This site poses a problem of mixed chemistry. Aromatic and aliphatic side chains on the target's strands lie beside loops rich in aspartate, asparagine and threonine, so a binder has to cover a greasy patch without leaving the surrounding polar groups unpaired. The target is a DUF4397 domain-containing protein from Flavobacteriaceae, and the binder is a 68-residue minibinder. All structures and binding effects here are inferred by computation, not observed.

Target: MKKIALLALGLSFIIACSNDDDTTEPPIQSFDYNENLSGDLSNLNTAPDVLVFVGGQNTITASQSSNDVDYFTFTVPDGYELSQIVVDDYESSDDAGFIGIVNGSTFPTDAATTNASDLLGGLVYGVPNRGNNILPNMGTLNGAQGFTGALPAGAYSIWLNQTGATSETALNFIIVKQ

Starting design: QKRPFTVQDYLKFMAKMSQNENFDAEKEYEKLADETPDNQPALLKDLKQQAKAWKKRMKKLKKKRKKQ

Predicted complex (target, then binder):
């Protein structure tokens, strides 16, 4: 590799340089947020934590005690869609984890007053869902607004709830180019 | 009528079914349905279906334990 020759051609063009200095960065970006490392997610529906998701894989690891609620918001960029939410892991003594989703950067109601009709979608999930994409199931929650397929560009807010046992969950929000 | 039925009430019931094999889901559903205003009929119908399926699931689990 001739960095001196590259420097001499640097004004002519960067494209030729990219082949020689090809540190293969992943073409798919990744973002990780772990509550145990980055701080507790908001318990306020009016002030969800703003997470800056990327085009690629966005993994949220949440540690929830009994009766815990977490709220965060993210944006699917223009030209992209949320194609999957994969349960990378779920550890608990019960199969009663909950994820709810709404359009917008805040959640319209607190956990104590939320009706199904307030939700775009949601799902009770657990150990049987590990390794699975749950986005389709979230679109069919009885009484919710509902959706089919991938979610388009825009802002969304997430409600994570654990009522019974404590849990540790890892959810991978996969955002892809349309 | 009584306070409205919420998603969190639904989640609480689901958690009880998941944690406790001795939970009488159909009896507890009937009690809940009697106490609850009809503000979320679709979600209550779903919970009724879950309570019925829970009984079948518990019967299967007891069979597995007998074989061990």
């Amino acid at each position: 590799m001739k960095k001196i020759a590259l420097l001499a051609l640097g004004l002519s063009f960067i494209i030729a340089c990219s082949n020689d200095d090809d540190t293969t960065e992943p073409p798919i970006q990744s973002f990780d947020y772990n509550e145990n490392l980055s701080g507790d997610l908001s318990n306020l529906n009016t002030a969800p934590d703003v997470l800056v998701f990327v085009g690629g894989q966005n993994t949220i690891t949440a540690s929830q005690s009994s009766n815990d609620v977490d709220y965060f918001t993210f944006t699917v960029p223009d030209g992209y869609e949320l194609s999957q939410i994969v349960v990378d892991d779920y550890e608990s003594s019960d199969d009663a984890g909950f994820i709810g989703i709404v359009n917008g950067s805040t959640f319209p109601t607190d956990a104590a007053t939320t009706n199904a009709s307030d939700l775009l979608g949601g799902l009770v999930y657990g150990v049987p869902n590990r390794g699975n994409n749950i986005l389709p199931n979230m679109g069919t929650l009885n009484g919710a607004q509902g959706f089919t397929g991938a979610l388009p560009a825009g802002a969304y807010s997430i409600w994570l709830n654990q009522t019974g046992a404590t849990s540790e969950t890892a959810l991978n929000f996969i955002i892809v180019k349309q | 009528q009584k306070r409205p039925f919420t998603v969190q009430d639904y989640l609480k019931f689901m958690a009880k079914m998941s944690q406790n094999e001795n939970f009488d889901a159909e009896k507890e559903y009937e009690k809940l349905a009697d106490e609850t205003p009809d503000n979320q009929p679709a979600l209550l119908k779903d919970l009724k279906q879950q309570a019925k399926a829970w009984k079948k699931r518990m019967k299967k689990l007891k069979k597995k334990r007998k074989k061990q």

Each mutant is built on, and compared with, the best design so far, called the working design. Changed residues always belong to the binder.

## Mutant 1: Q8→M and Q40→E

Q8, in helix 1, rests on target A111 and hydrogen-bonds to target N161. Loop residue Q40 bonds to target N115 and the A116 backbone. The pair gives a predicted gain and becomes the working design. M8 keeps the A111 contact without the hydrogen bond, while E40 lies against N115 and A116 and retains the backbone bond. A carboxylate may suit that backbone better, but the credit cannot be divided.

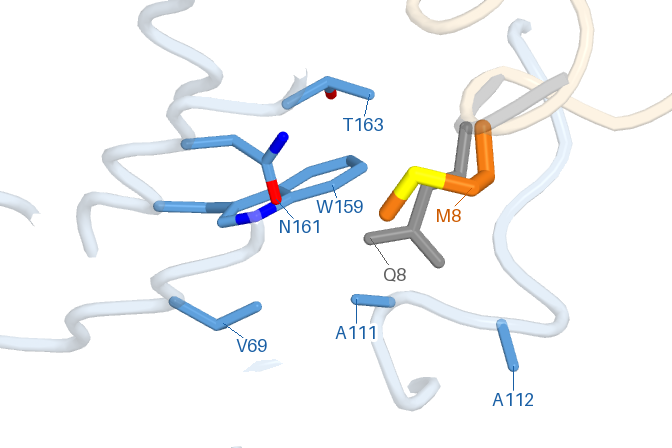
Q8→M near target A111, W159 and N161, with the old side chain gray, the new one orange and target residues blue. These views use one predicted model apiece and draw its polar contacts as dashes; the discussion ignores those that don't recur across predictions.

## Mutant 2: M8→L and T36→V

M8 touches target A111, and loop residue T36 has no lasting target contact. Predicted binding is about the same, so the working design stays. L8 also reaches A111 and V36 remains off the interface, suggesting that either nonpolar side chain serves at position 8.

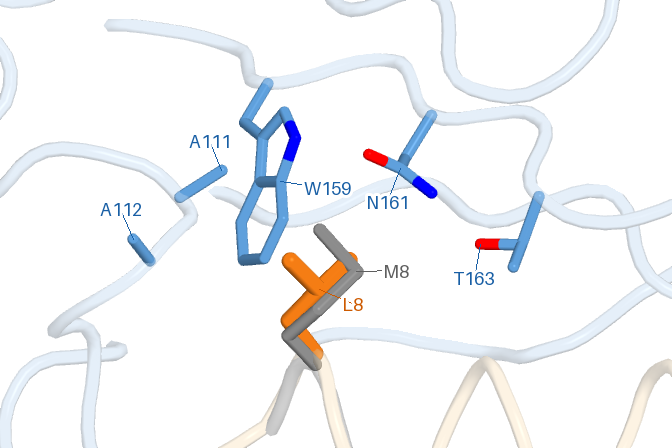
M8→L near target A111, W159 and N161.

## Mutant 3: E40→N and A42→H

E40 lies against target N115 and A116, bonding to the latter's backbone. A42, in helix 3, meets target N142. The result is a predicted loss. H42 still meets N142, but N40 only grazes A116 and G143, probably too short to keep the backbone bond.

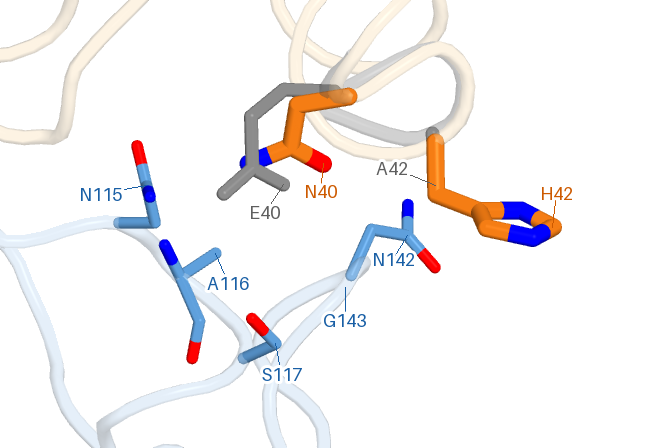
E40→N and A42→H near target N115, A116 and N142.

## Mutant 4: V7→P and E40→K

V7, in helix 1, nestles among target F98, T114, N115, A116 and W159, with a backbone-to-backbone bond to T114. E40 holds the A116 backbone. Predicted binding is much weaker, and the binder sits differently. P7 moves to target A112 and T113, and K40 finds no stable partner. Proline lacks a backbone NH and lysine cannot accept hydrogen bonds, so either could undo an anchor.

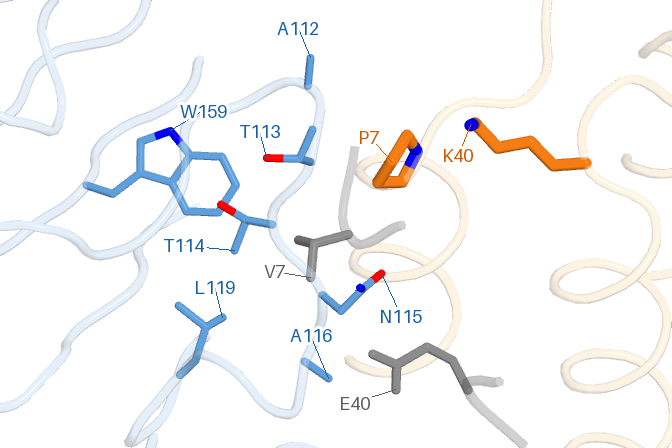
V7→P and E40→K near target T114, N115, A116 and W159.

## Mutant 5: F13→M and W54→Y

Neither F13, in helix 1, nor W54, in helix 3, makes lasting contact with the target. This mutant is a better predicted binder and is carried forward. The new residues also stay off the interface. Elsewhere, E40 gains bonds to the side chain and backbone of target S117, and binder Q19 loses its bond to target D94. Altered packing within the binder is possible, but direct contacts do not explain the result.

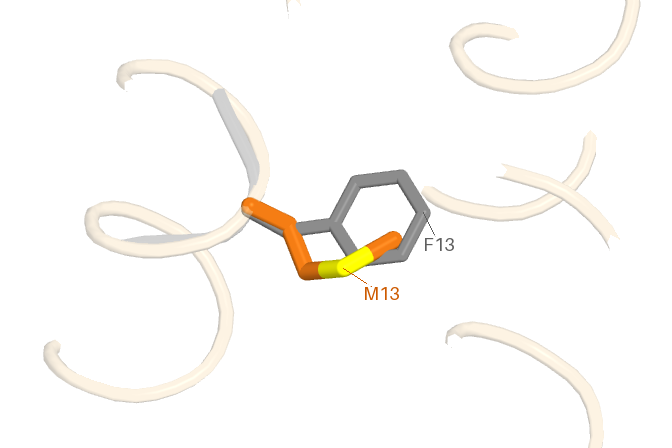
F13→M, with no target residue close enough to draw.

## Mutant 6: A15→S and P37→D

A15, in helix 1, sits against target T163, while loop residue P37 has no steady partner on the target. Predicted binding is stronger, and both changes join the working design. S15 hydrogen-bonds to target D94, T163 and the G164 backbone. Binder S18 now bonds to D94 too, and binder Q19 to the target A165 backbone. The small hydroxyl plausibly ties these target loops together, though D37, still off the interface, may help indirectly.

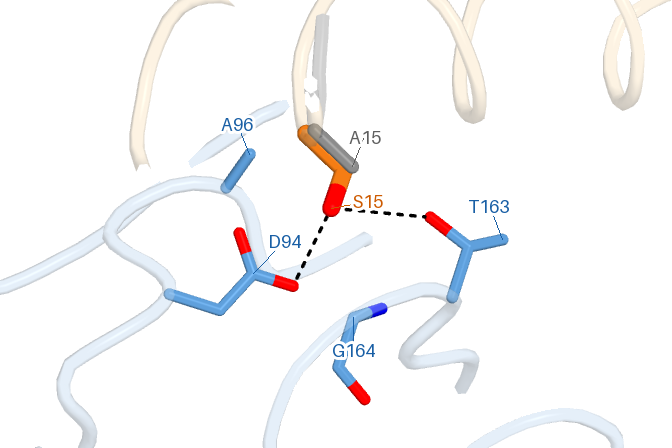
A15→S near target D94, T163 and G164.

## Mutant 7: S15→N and D46→R

S15 links target D94, T163 and G164, and D46, in helix 3, lies against target N142. A large predicted loss follows. N15 merely brushes T163, R46 brushes target D95, and binder S18 and Q19 lose their bonds to the target backbone. The amide may not fit where the hydroxyl does, although the charge reversal at 46 could also be responsible.

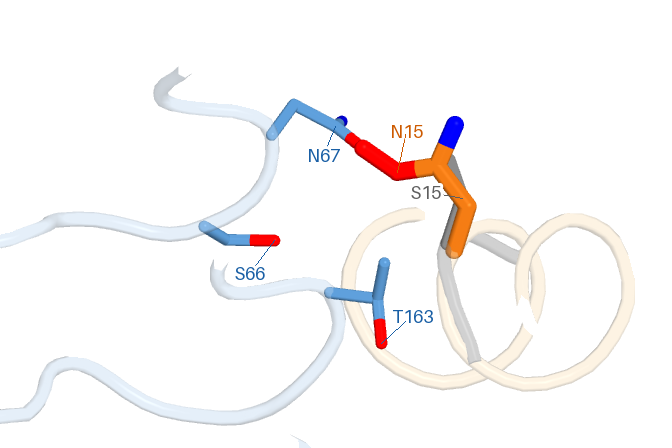
S15→N near target S66, N67 and T163, with the old binder laid onto the new pose.

## Mutant 8: F5→Y and L11→F

Loop residue F5 only skims target N115. L11, in helix 1, covers target F98, W159 and N161 and has a backbone bond to T163. This is a poorer predicted binder. Y5 stays marginal, while F11 leaves W159, spreads toward target G97 and Q162, and loses the backbone bond. Binder S15 also releases target G164, suggesting that the ring displaces the helix.

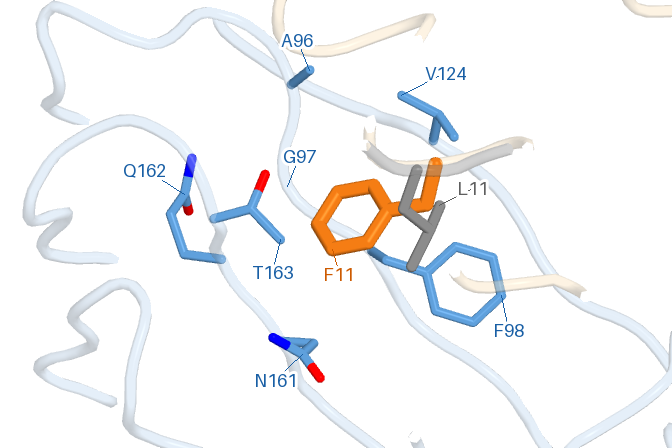
L11→F near target G97, F98, N161 and T163.

## Mutant 9: M14→G and Q19→F

In helix 1, M14 covers target V124, and Q19 lies along target D94 and G164 while bonding to the A165 backbone. Predicted binding is far weaker. No reliable pose emerges, so new contacts cannot be read. Glycine removes a nonpolar side chain and tends to loosen helices, and phenylalanine cannot replace the amide's bond.

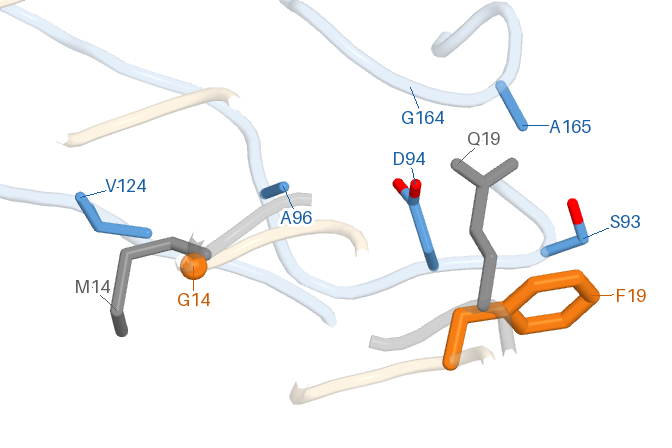
M14→G and Q19→F near target D94, V124 and A165.

## Mutant 10: S15→R and S18→Y

S15 bonds to target D94, T163 and G164. S18, a helical turn along, bonds to D94 and the D95 backbone. The predicted loss is large. R15 leans on target A96, T163 and G164, and Y18 on D95 and A96, without the serines' hydrogen bonds. Arginine forms no salt bridge despite the nearby aspartates, so fit seems to matter more here than opposite charge.

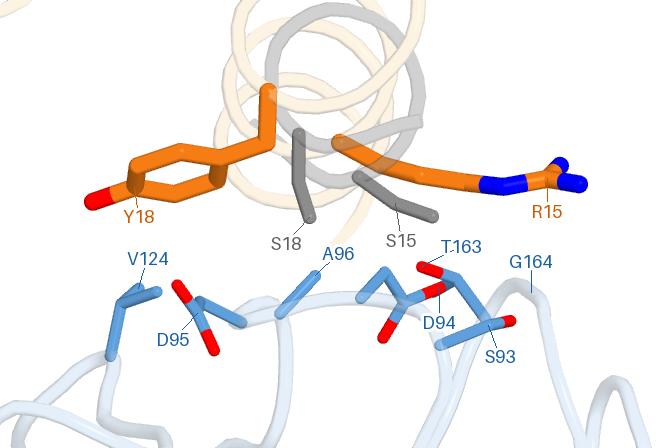
S15→R and S18→Y near target D94, D95, A96 and T163.

## Mutant 11: S18→E and Q19→F

S18 bonds to target D94 and the D95 backbone, and Q19 to the target A165 backbone. Predicted binding weakens. E18 puts its negative charge close to D95, which likely repels it, and F19 rests on target S93, D94 and A165 without bonding. F19 is thus compatible with a pose, hinting that M14→G is the greater problem in mutant 9.

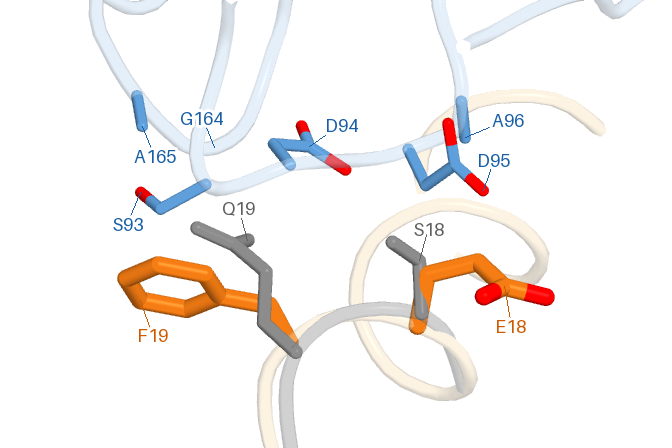
S18→E and Q19→F near target D94, D95 and A165.

## Mutant 12: F5→M and V7→H

F5 is marginal at target N115, whereas V7 fills the space among target F98, W159 and T114 to A116. The mutant is a much poorer predicted binder. M5 remains marginal. H7 keeps the aromatic contacts and the T114 backbone bond but no longer fits against N115 and A116, and binder N39 and E40 also lose contacts with N115. A larger, polar ring probably suits this niche less than compact valine.

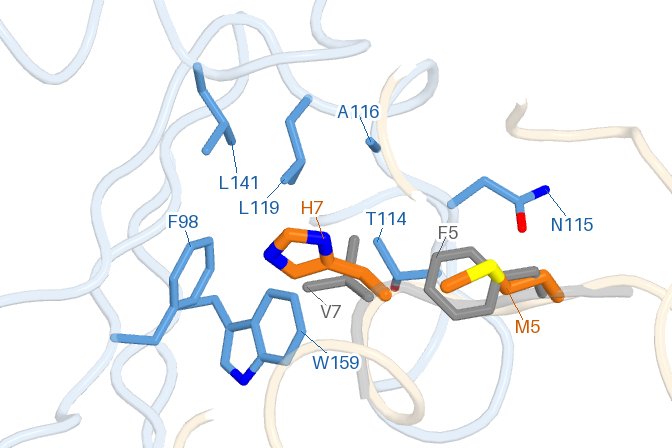
F5→M and V7→H near target F98, N115, A116 and W159.

## Mutant 13: S15→T and L43→E

S15 bridges target D94, T163 and G164, and L43, in helix 3, covers target A116. Together the changes bring a large predicted loss. T15 bonds only to T163, binder S18 and Q19 lose their hydrogen bonds, and E43 hardly reaches target A116 or N142. Threonine's extra methyl may crowd the loops, while glutamate replaces a nonpolar contact with a charge.

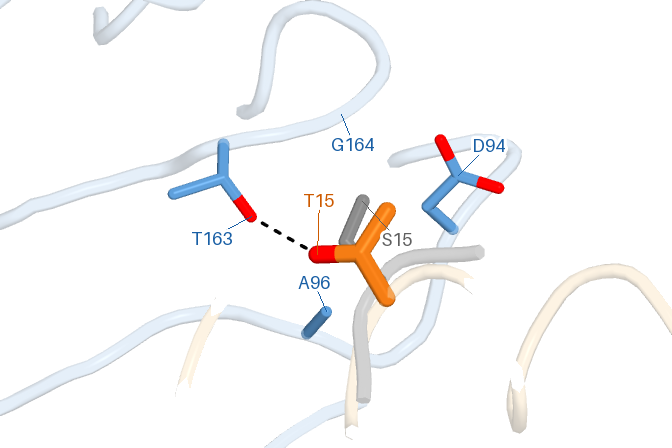
S15→T near target D94, T163 and G164.

## Mutant 14: M8→Q and S15→A

These changes restore starting residues where M8 touches target A111 and S15 bonds to target D94, T163 and G164. Predicted binding is weaker. Q8 regains its bond to target N161 and touches W159, but A15 only rests on T163, and the bonds from binder S18 to D94 and Q19 to A165 disappear. This supports a role for the serine hydroxyl without isolating it.

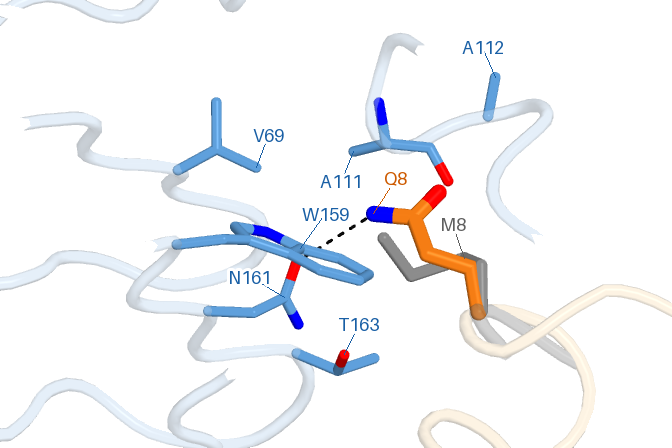
M8→Q near target A111, W159 and N161.

## Mutant 15: F5→Y and Y10→A

F5 skims target N115, and Y10, in helix 1, lies on target V124. Predicted binding falls sharply. Y5 again contributes little contact, and A10 no longer reaches the target. Losing the ring over V124 is the likelier cause, though F5→Y is never tested alone.

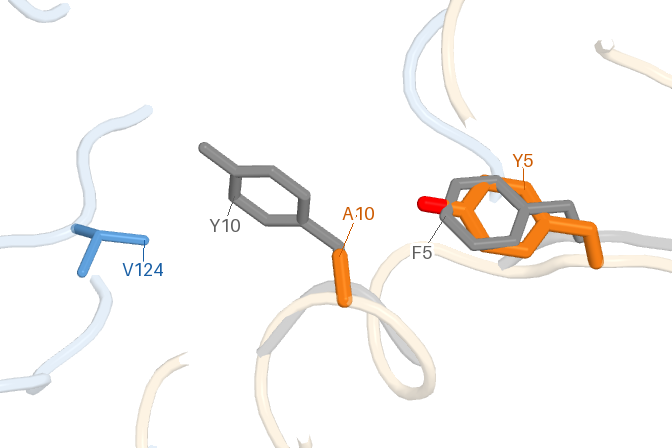
F5→Y and Y10→A, with target V124.

## Mutant 16: L43→E and D46→L

On helix 3, L43 meets target A116 and D46 meets target N142. This is a far poorer predicted binder. Both replacements only graze the target, binder N39 and E40 lose contacts with target N115, and binder L11 shifts off target W159. E43 also appears in mutant 13, which points toward a need for a nonpolar residue here.

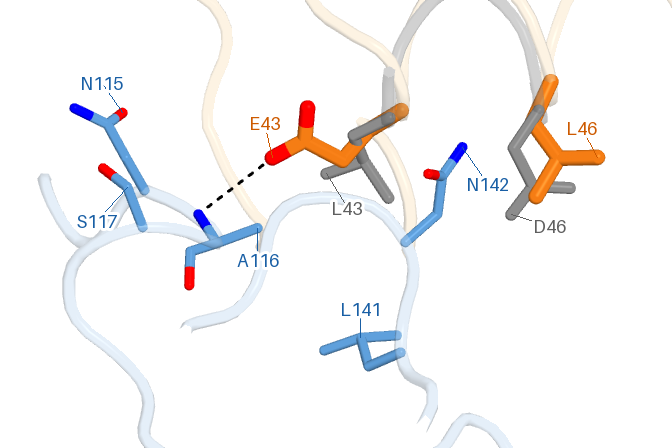
L43→E and D46→L near target A116 and N142.

## Mutant 17: E40→R and L43→H

E40 bonds to target S117 and the backbone of A116 and S117, while L43 covers A116. The outcome is a large predicted loss. Neither new residue holds a target contact, and binder K12, Q19 and N39 lose contacts too. Like lysine, arginine is probably unable to replace glutamate as an acceptor, and histidine may be too polar to substitute for leucine.

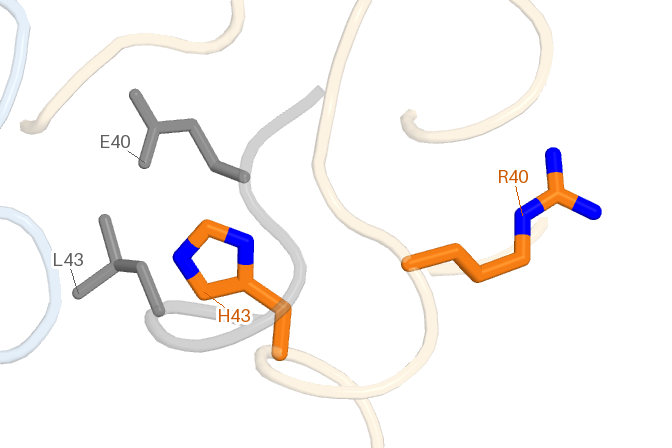
E40→R and L43→H, with the old binder laid onto the new pose and no target residue close enough to draw.

## What this target wants

The best design is mutant 6, carrying Q8→M, F13→M, A15→S, P37→D, Q40→E and W54→Y. It is a far better predicted binder than the start, with a confidently modelled interface.

Final design: QKRPFTVMDYLKMMSKMSQNENFDAEKEYEKLADETDDNEPALLKDLKQQAKAYKKRMKKLKKKRKKQ

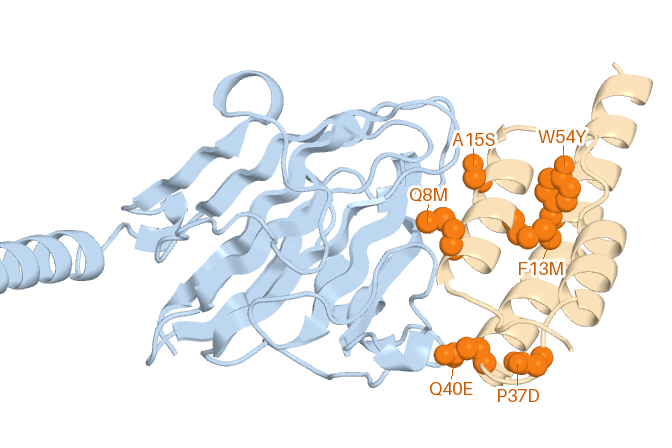
The final complex, with the target pale blue, the binder pale orange and side chains that differ from the start as orange spheres.

Because changes come in pairs, preferences at single positions are inferences. The predictions favor a nonpolar face on helix 1: compact V7 and aliphatic L11 against target F98 and W159, Y10 and M14 over target V124, and methionine or leucine at 8 beside target A111. Further along, they favor small hydroxyls at 15 and 18, with Q19, bonding to the target's D94–D95 and T163–A165 loops. A second anchor places E40 at the target's short A116–S117 helix, supported by nonpolar L43, with binder N39 at target N115 and D46 at target N142.

The predictions disfavor proline or histidine at 7, a ring at 11, stripping the side chains at 10 or 14, and anything larger than serine at 15. They also argue against bulk or negative charge at 18, phenylalanine at 19, a shorter or positive residue at 40, and polar replacements at 43.